The starting design is a 74-residue minibinder that lays its first strand alongside a strand of the P/Homo B domain of Candida albicans kexin, with its helix resting on the neighbouring surface.

Target sequence: VKPQAWYYSDIIEVNQTITTTPEQKAPSKRDSPQKIIHSSVNVSEKDLKIMNVERVEHITVKVNIDSTYRGRVGMRIISPTGVISDLATFRVNDASTRGFQNWTFMSVAHWGETGIGEWKVEVFVDDSKGDQVEINFKDWQFRIFGESID

Starting binder: QYTKDDYLNLQVGFDDPGDPETSELPIIITVQRKGEEPVVIYEVKKKVKKEDREIIEEQAIEFAKYIAKILLGQ

Structure prediction before any mutation:
Amino acid sequence: VKPQAWYYSDIIEVNQTITTTPEQKAPSKRDSPQKIIHSSVNVSEKDLKIMNVERVEHITVKVNIDSTYRGRVGMRIISPTGVISDLATFRVNDASTRGFQNWTFMSVAHWGETGIGEWKVEVFVDDSKGDQVEINFKDWQFRIFGESID
Amino acid sequence: QYTKDDYLNLQVGFDDPGDPETSELPIIITVQRKGEEPVVIYEVKKKVKKEDREIIEEQAIEFAKYIAKILLGQ
């Protein structure tokens, strides 16, 4: 029997864009602030108790992100206790223009956490190359798969 | 050798190239020690029918959980 998701968020619409610009970076590195799209979901104790979730085993984050250069997109999720999963890292050889369409990321880094509280997603772009990259973080959905109490 | 103090991030993604019939399914498994960059330990791309994506995704997740059990000694 396969484990099923014990908690599903609604689809969370974000619809925020990052566009890197060609910049003159050599003389003014300090003037290039990092752009990060933030989104979060709150998971209540009630939500998890209704689903009999005592402890997290794994989580998934399903995303829709448009990108002109997919390998320049990064994404991490931060649990309510501050544990970070680097869900998407920069992949310089992935020059796809197709983005992430219903792309599912999974992490076991949060195994044993209660899961109660705010889960934060951060989407960002590698702007170190001086070319123009555009991304649009459209939406995401969060799921917790967990251990139940007998 | 990895220990119980390391944690494992598993990335199971779909690459949807806009093909009406099929998707590419990159299955990427990484291991991350606390405070370090993830290290890819397994990466394949599998071409699947779009109708099979959920089943293959579930199988990939179970595979990754099994790898985590072996590598972390759980």

Binder L8 and L10 form backbone hydrogen bonds with target V108 and M106. Binder D15 pairs with target R70 and R98, and binder E43 with target R91. All structures and effects described here come from computation, not experiment. Each design edits the template, meaning the best design so far.

## Design 1

Does P26I make this a weaker binder?

Result: No, a far stronger one is predicted, and it becomes the template. On the binder's second strand, isoleucine rests against target W103, as proline did. Binder V12 and A64 gain contact with target T104 and M106. Isoleucine suits a strand better than proline, which may help the sheet settle.

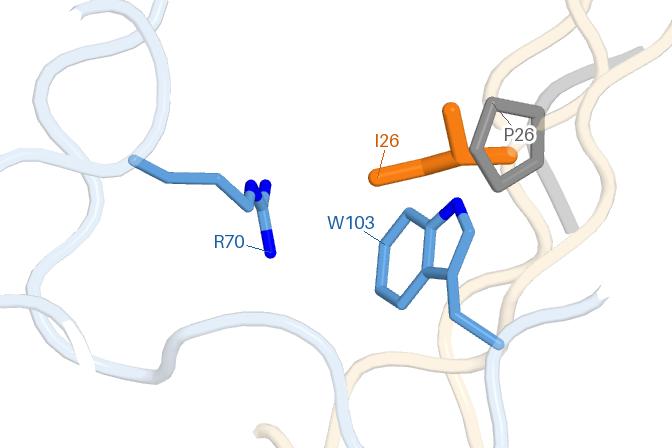
P26I beside target R70 and W103, with the old side chain gray, the new one orange and target residues blue. Each close-up shows one of several predicted models, with close polar atoms joined by dashes; only those that persist from model to model count as bonds in the text.

## Design 2

How would you characterise the effect of L10I+A64I+Q74R?

Result: Unfavourable: predicted binding suffers, and the template stays. Binder positions 10 and 64 still touch target M106, and position 74 still touches target W111, but binder V12 loses its packing against target T104. Two branched side chains may crowd M106, though no edit is tested alone.

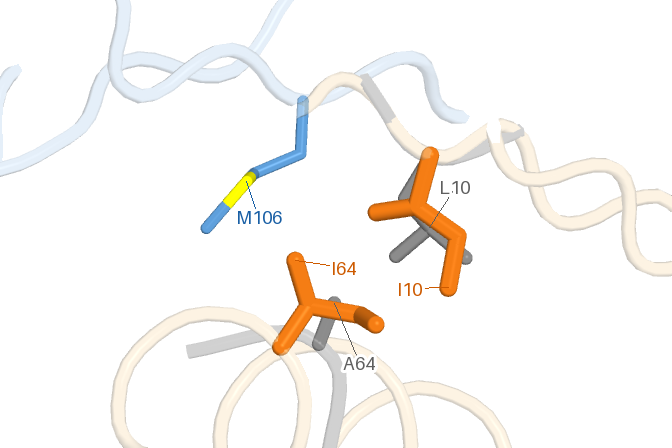
L10I+A64I around target M106.

## Design 3

If we introduce L8Y+D16T+I61H, should we expect improvement?

Result: No, expect a steep decline. Binder positions 8 and 16 keep their backbone bonds. On the helix, I61 lay against target H58, whereas histidine hydrogen-bonds to target H58 and R143. Binder E57 loses its bond to target T104. The new polar contacts may not repay the cost of burying histidine.

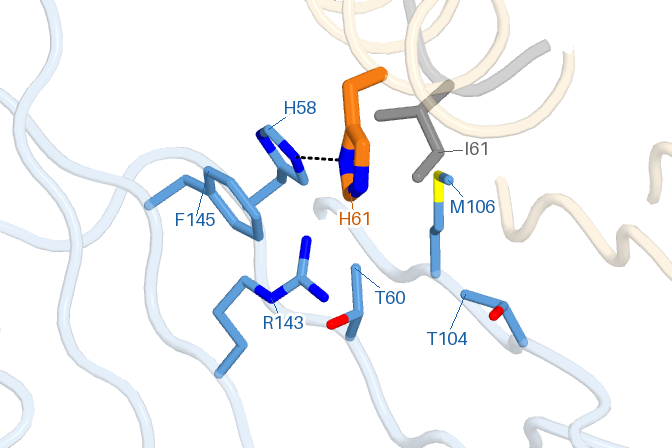
I61H among target H58, M106, R143 and F145.

## Design 4

Where does I28E stand relative to the template?

Result: About level in predicted binding, so the edit is not kept. Isoleucine on the second strand leans on target R91; glutamate hardly reaches it, and binder E43 loses its salt bridge there. Placing an acid near an arginine does not guarantee a pair.

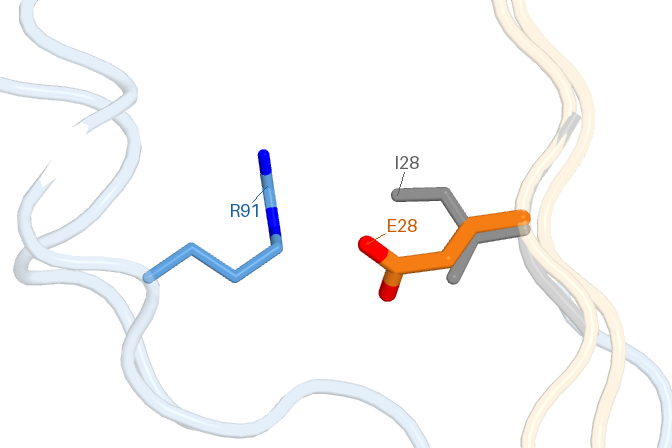
I28E beside target R91.

## Design 5

Does L8M+E43Q+I61A weaken the binder?

Result: Yes, it is predicted to be far weaker. Binder M8 keeps the backbone bond, but neutral Q43 gives up the salt bridge to target R91, and A61 only grazes target H58. Since design 4 loses that bridge at little cost, the shortened helix side chain is a plausible contributor.

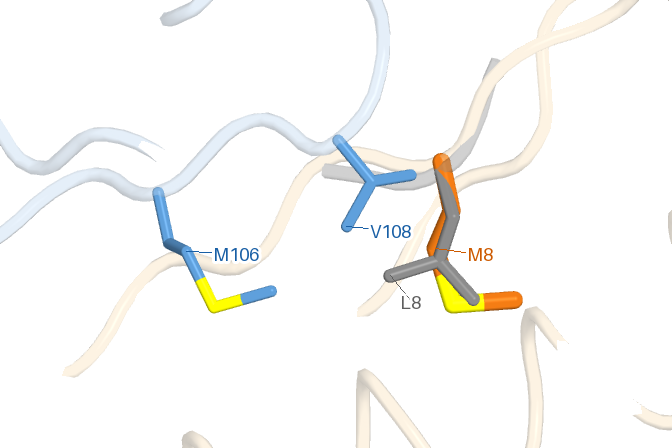
L8M near target M106 and V108.

## Design 6

What is the effect of G13F on binding?

Result: Strongly unfavourable in the prediction. Glycine on the first strand scarcely meets target W103. Phenylalanine presses against target W103 and F105, but the binder shifts and its L8 and L10 lose their backbone bonds. The ring apparently finds room only by disrupting the strand pairing.

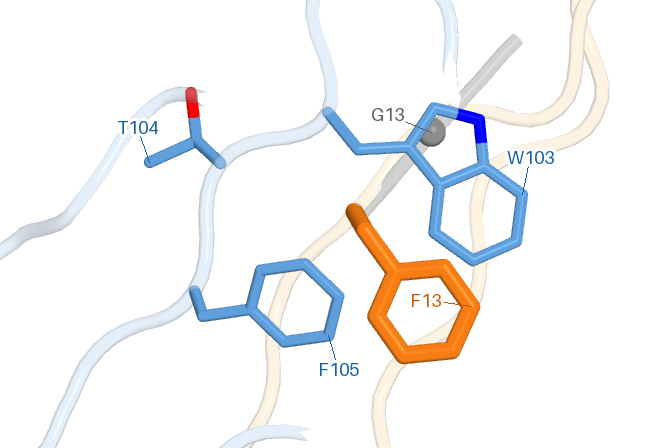
G13F beside target W103, T104 and F105.

## Design 7

Should we expect N9Y+G13M+I28D to improve the binder?

Result: No, expect a large decline. In the template, binder N9 hydrogen-bonds to target D86 and S107, and binder I28 touches target R91. The variant cannot be placed reliably, so its contacts are unknown. Bulk at position 13 is again a suspect.

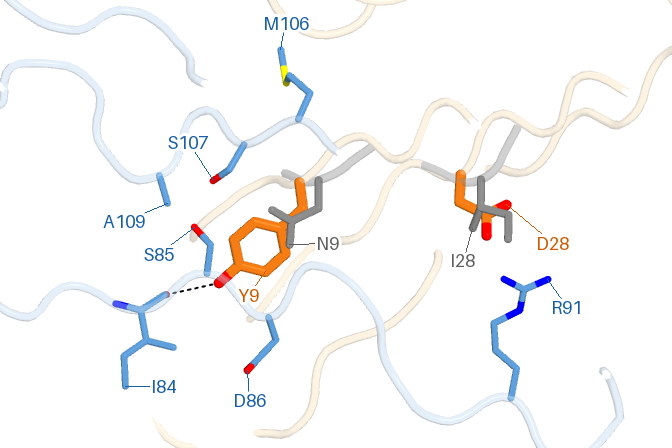
N9Y+I28D with target S85, D86, R91 and S107.

## Design 8

Where does D5F+Y7Q+Q32R stand against the template?

Result: Ahead in predicted binding, and all three edits carry forward. Binder Y7 rested on target A109; glutamine keeps that contact, adds target S85 and hydrogen-bonds to the backbone of target I84 and D86. Binder R32 forms a salt bridge with D86, which Q32 only brushed. Position 5 makes no lasting contact, so the new polar pairings are the likeliest explanation.

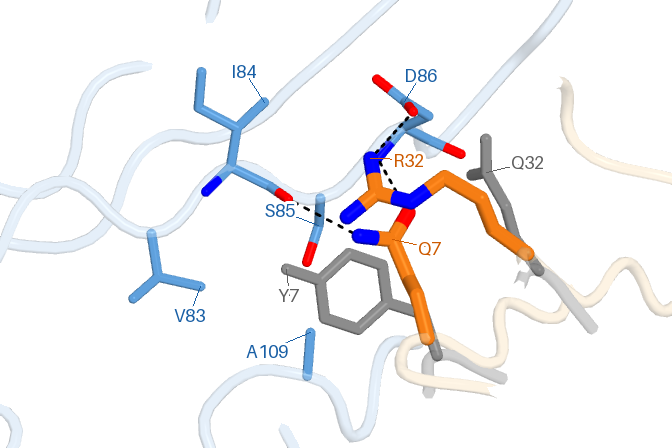
Y7Q+Q32R near target I84, S85, D86 and A109.

## Design 9

Does P17D+K34P+K49L make binding weaker?

Result: No, it is predicted to be slightly stronger, and this becomes the template. Binder P17 only skimmed target R98, and none of the new residues, in loops or on the third strand, holds a target contact. The contacts do not explain the gain.

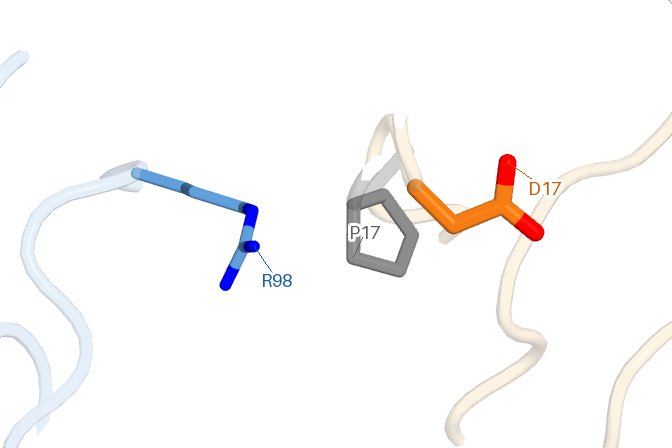
P17D near target R98.

## Design 10

How would you characterise N9F+P38K+K65R?

Result: Neutral: predicted binding is essentially unaltered, and the template stays. Binder K38 adds a hydrogen bond to target D86, and binder R65 a salt bridge to target E57. However, binder F9 trades hydrogen bonds for packing on target S85 and S107, and binder Q7 loses its bonds. Gains and losses may cancel.

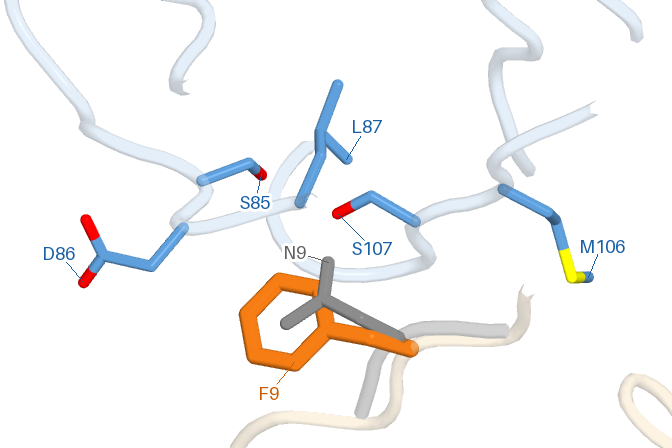
N9F beside target S85, D86 and S107.

## Design 11

If we introduce Q7L, should binding improve?

Result: No, expect a decline. Leucine still touches target A109, but its side chain cannot hydrogen-bond to the backbone of target I84 and D86. Binder R32 also loses its salt bridge. This single edit suggests that glutamine's amide helps secure this end of the strand.

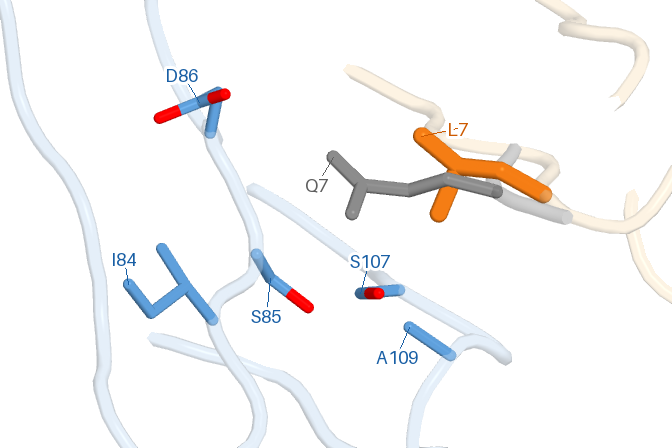
Q7L near target I84, D86 and A109.

## Design 12

Where does L8M+D15M+I26Y stand relative to the template?

Result: Far behind in predicted binding. Binder M15 touches target R70 without aspartate's salt bridge, while binder Y26 keeps contact with target W103 and reaches target R91. The binder shifts, and its M8 lacks the backbone bond to target V108. Since M8 keeps that bond in design 5, lost charge or added bulk seems the likelier cause.

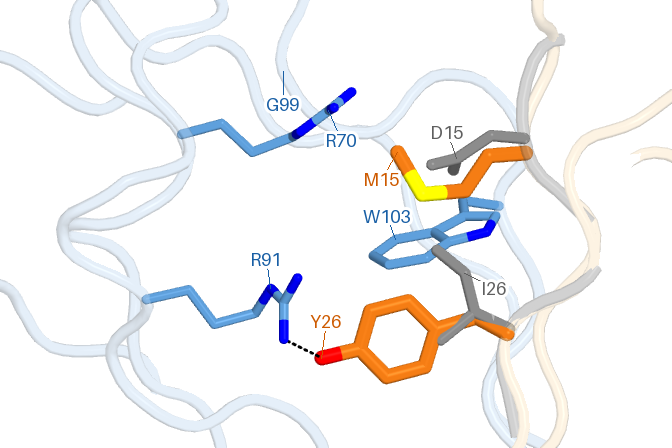
D15M+I26Y near target R70, R91 and W103, with the old binder laid onto the new pose.

## Design 13

Does Q7R+Q11N+V12N weaken the binder?

Result: Yes, predicted binding is far weaker. Binder R7 keeps the bond to target I84 but not D86. Both asparagines hydrogen-bond to target W103, yet the packing of binder Q11 on W103 and V12 on target T104 disappears. Asparagine is a poor strand former, which may compound these losses.

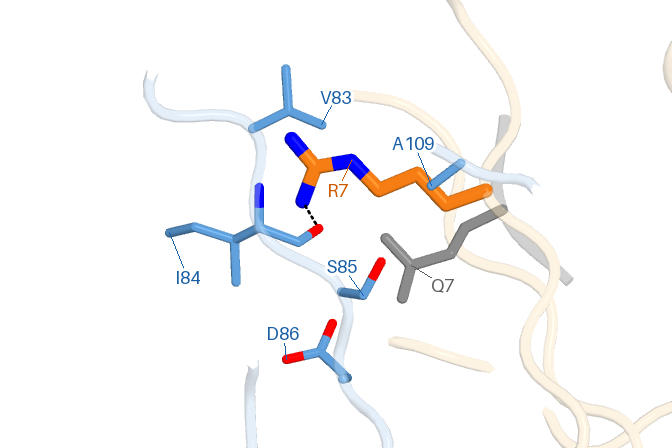
Q7R beside target I84, D86 and A109.

## Design 14

What effect does Q11I+V12L+A68L have?

Result: Unfavourable: modelled binding suffers. Binder positions 11 and 12 keep their partners, and L68 on the helix reaches target W111 as well as V108. However, binder Q7 and N9 lose their bonds to target D86. The added hydrophobic bulk may nudge the strand from its polar contacts.

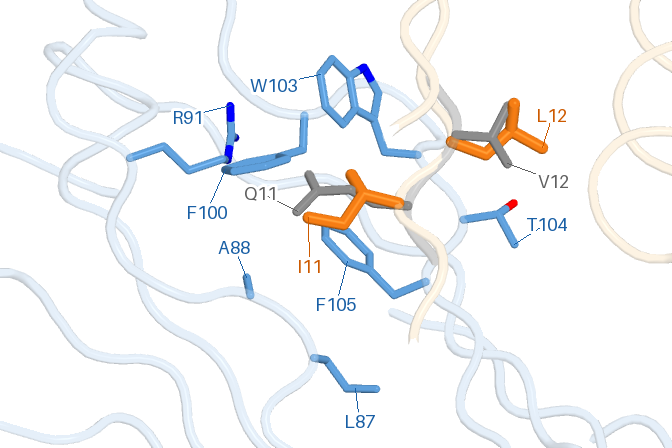
Q11I+V12L against target W103, T104 and F105.

## Design 15

Should we expect improvement from N9S+G13W+L72W?

Result: No, expect a large decline. Binder W13 gains packing on target R70 and W103, and binder W72 on target V108, but the shorter S9 loses asparagine's bonds to target D86 and S107. The outcome fits a need for glycine at position 13, without isolating it.

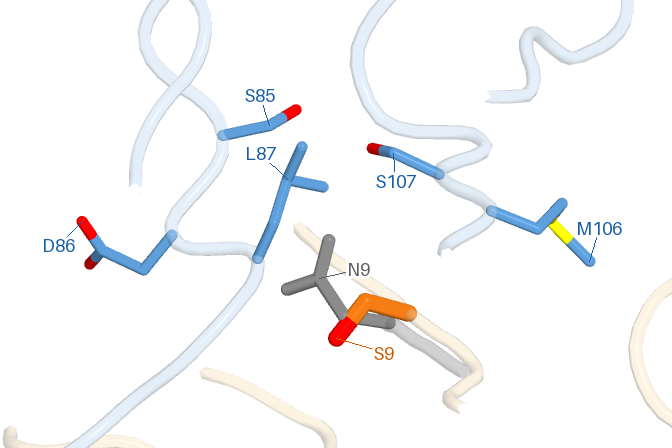
N9S near target D86, L87, M106 and S107.

## What the target wants

The best design overall is design 9, which carries D5F+Y7Q+P17D+P26I+Q32R+K34P+K49L. It is predicted to bind far better than the start, with a confidently modelled interface.

Final binder: QYTKFDQLNLQVGFDDDGDPETSELIIIITVRRPGEEPVVIYEVKKKVLKEDREIIEEQAIEFAKYIAKILLGQ

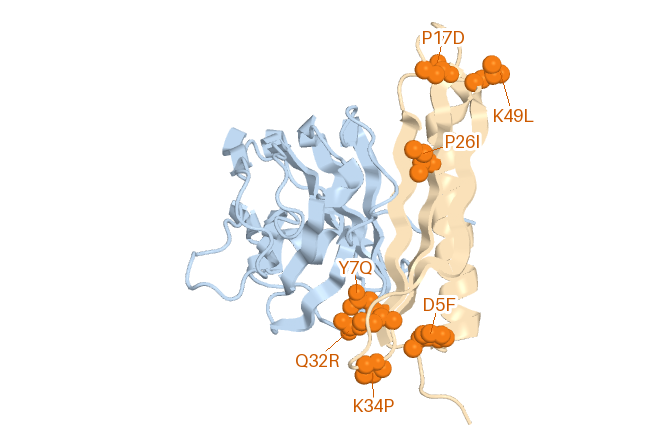
The final complex, with the target pale blue, the binder pale orange and side chains that differ from the start as orange spheres.

The predictions favour an undisturbed strand pairing, with binder L8, L10 and V12 bonded through the backbone to target V108, M106 and T104. At one end they favour polar side chains: glutamine at binder position 7 for the backbone of target I84 and D86, supported by binder N9 and R32. At the other they favour glycine at 13 and isoleucine at 26 beside target W103, the latter giving the clearest single gain.

Around that strand, the favoured design places acidic D15, E43 and E57 against target R70, R91 and K62, though the R91 bridge appears dispensable in one variant. Its helix offers I61 to target H58, and small alanines at 64 and 68 to target M106 and V108.

The predictions disfavour bulk at binder position 13 and leucine at 7, and, less certainly because the edits come in groups, replacing binder V12, D15 or I61. Extra contacts tend not to help when they cost the strand its hydrogen bonds.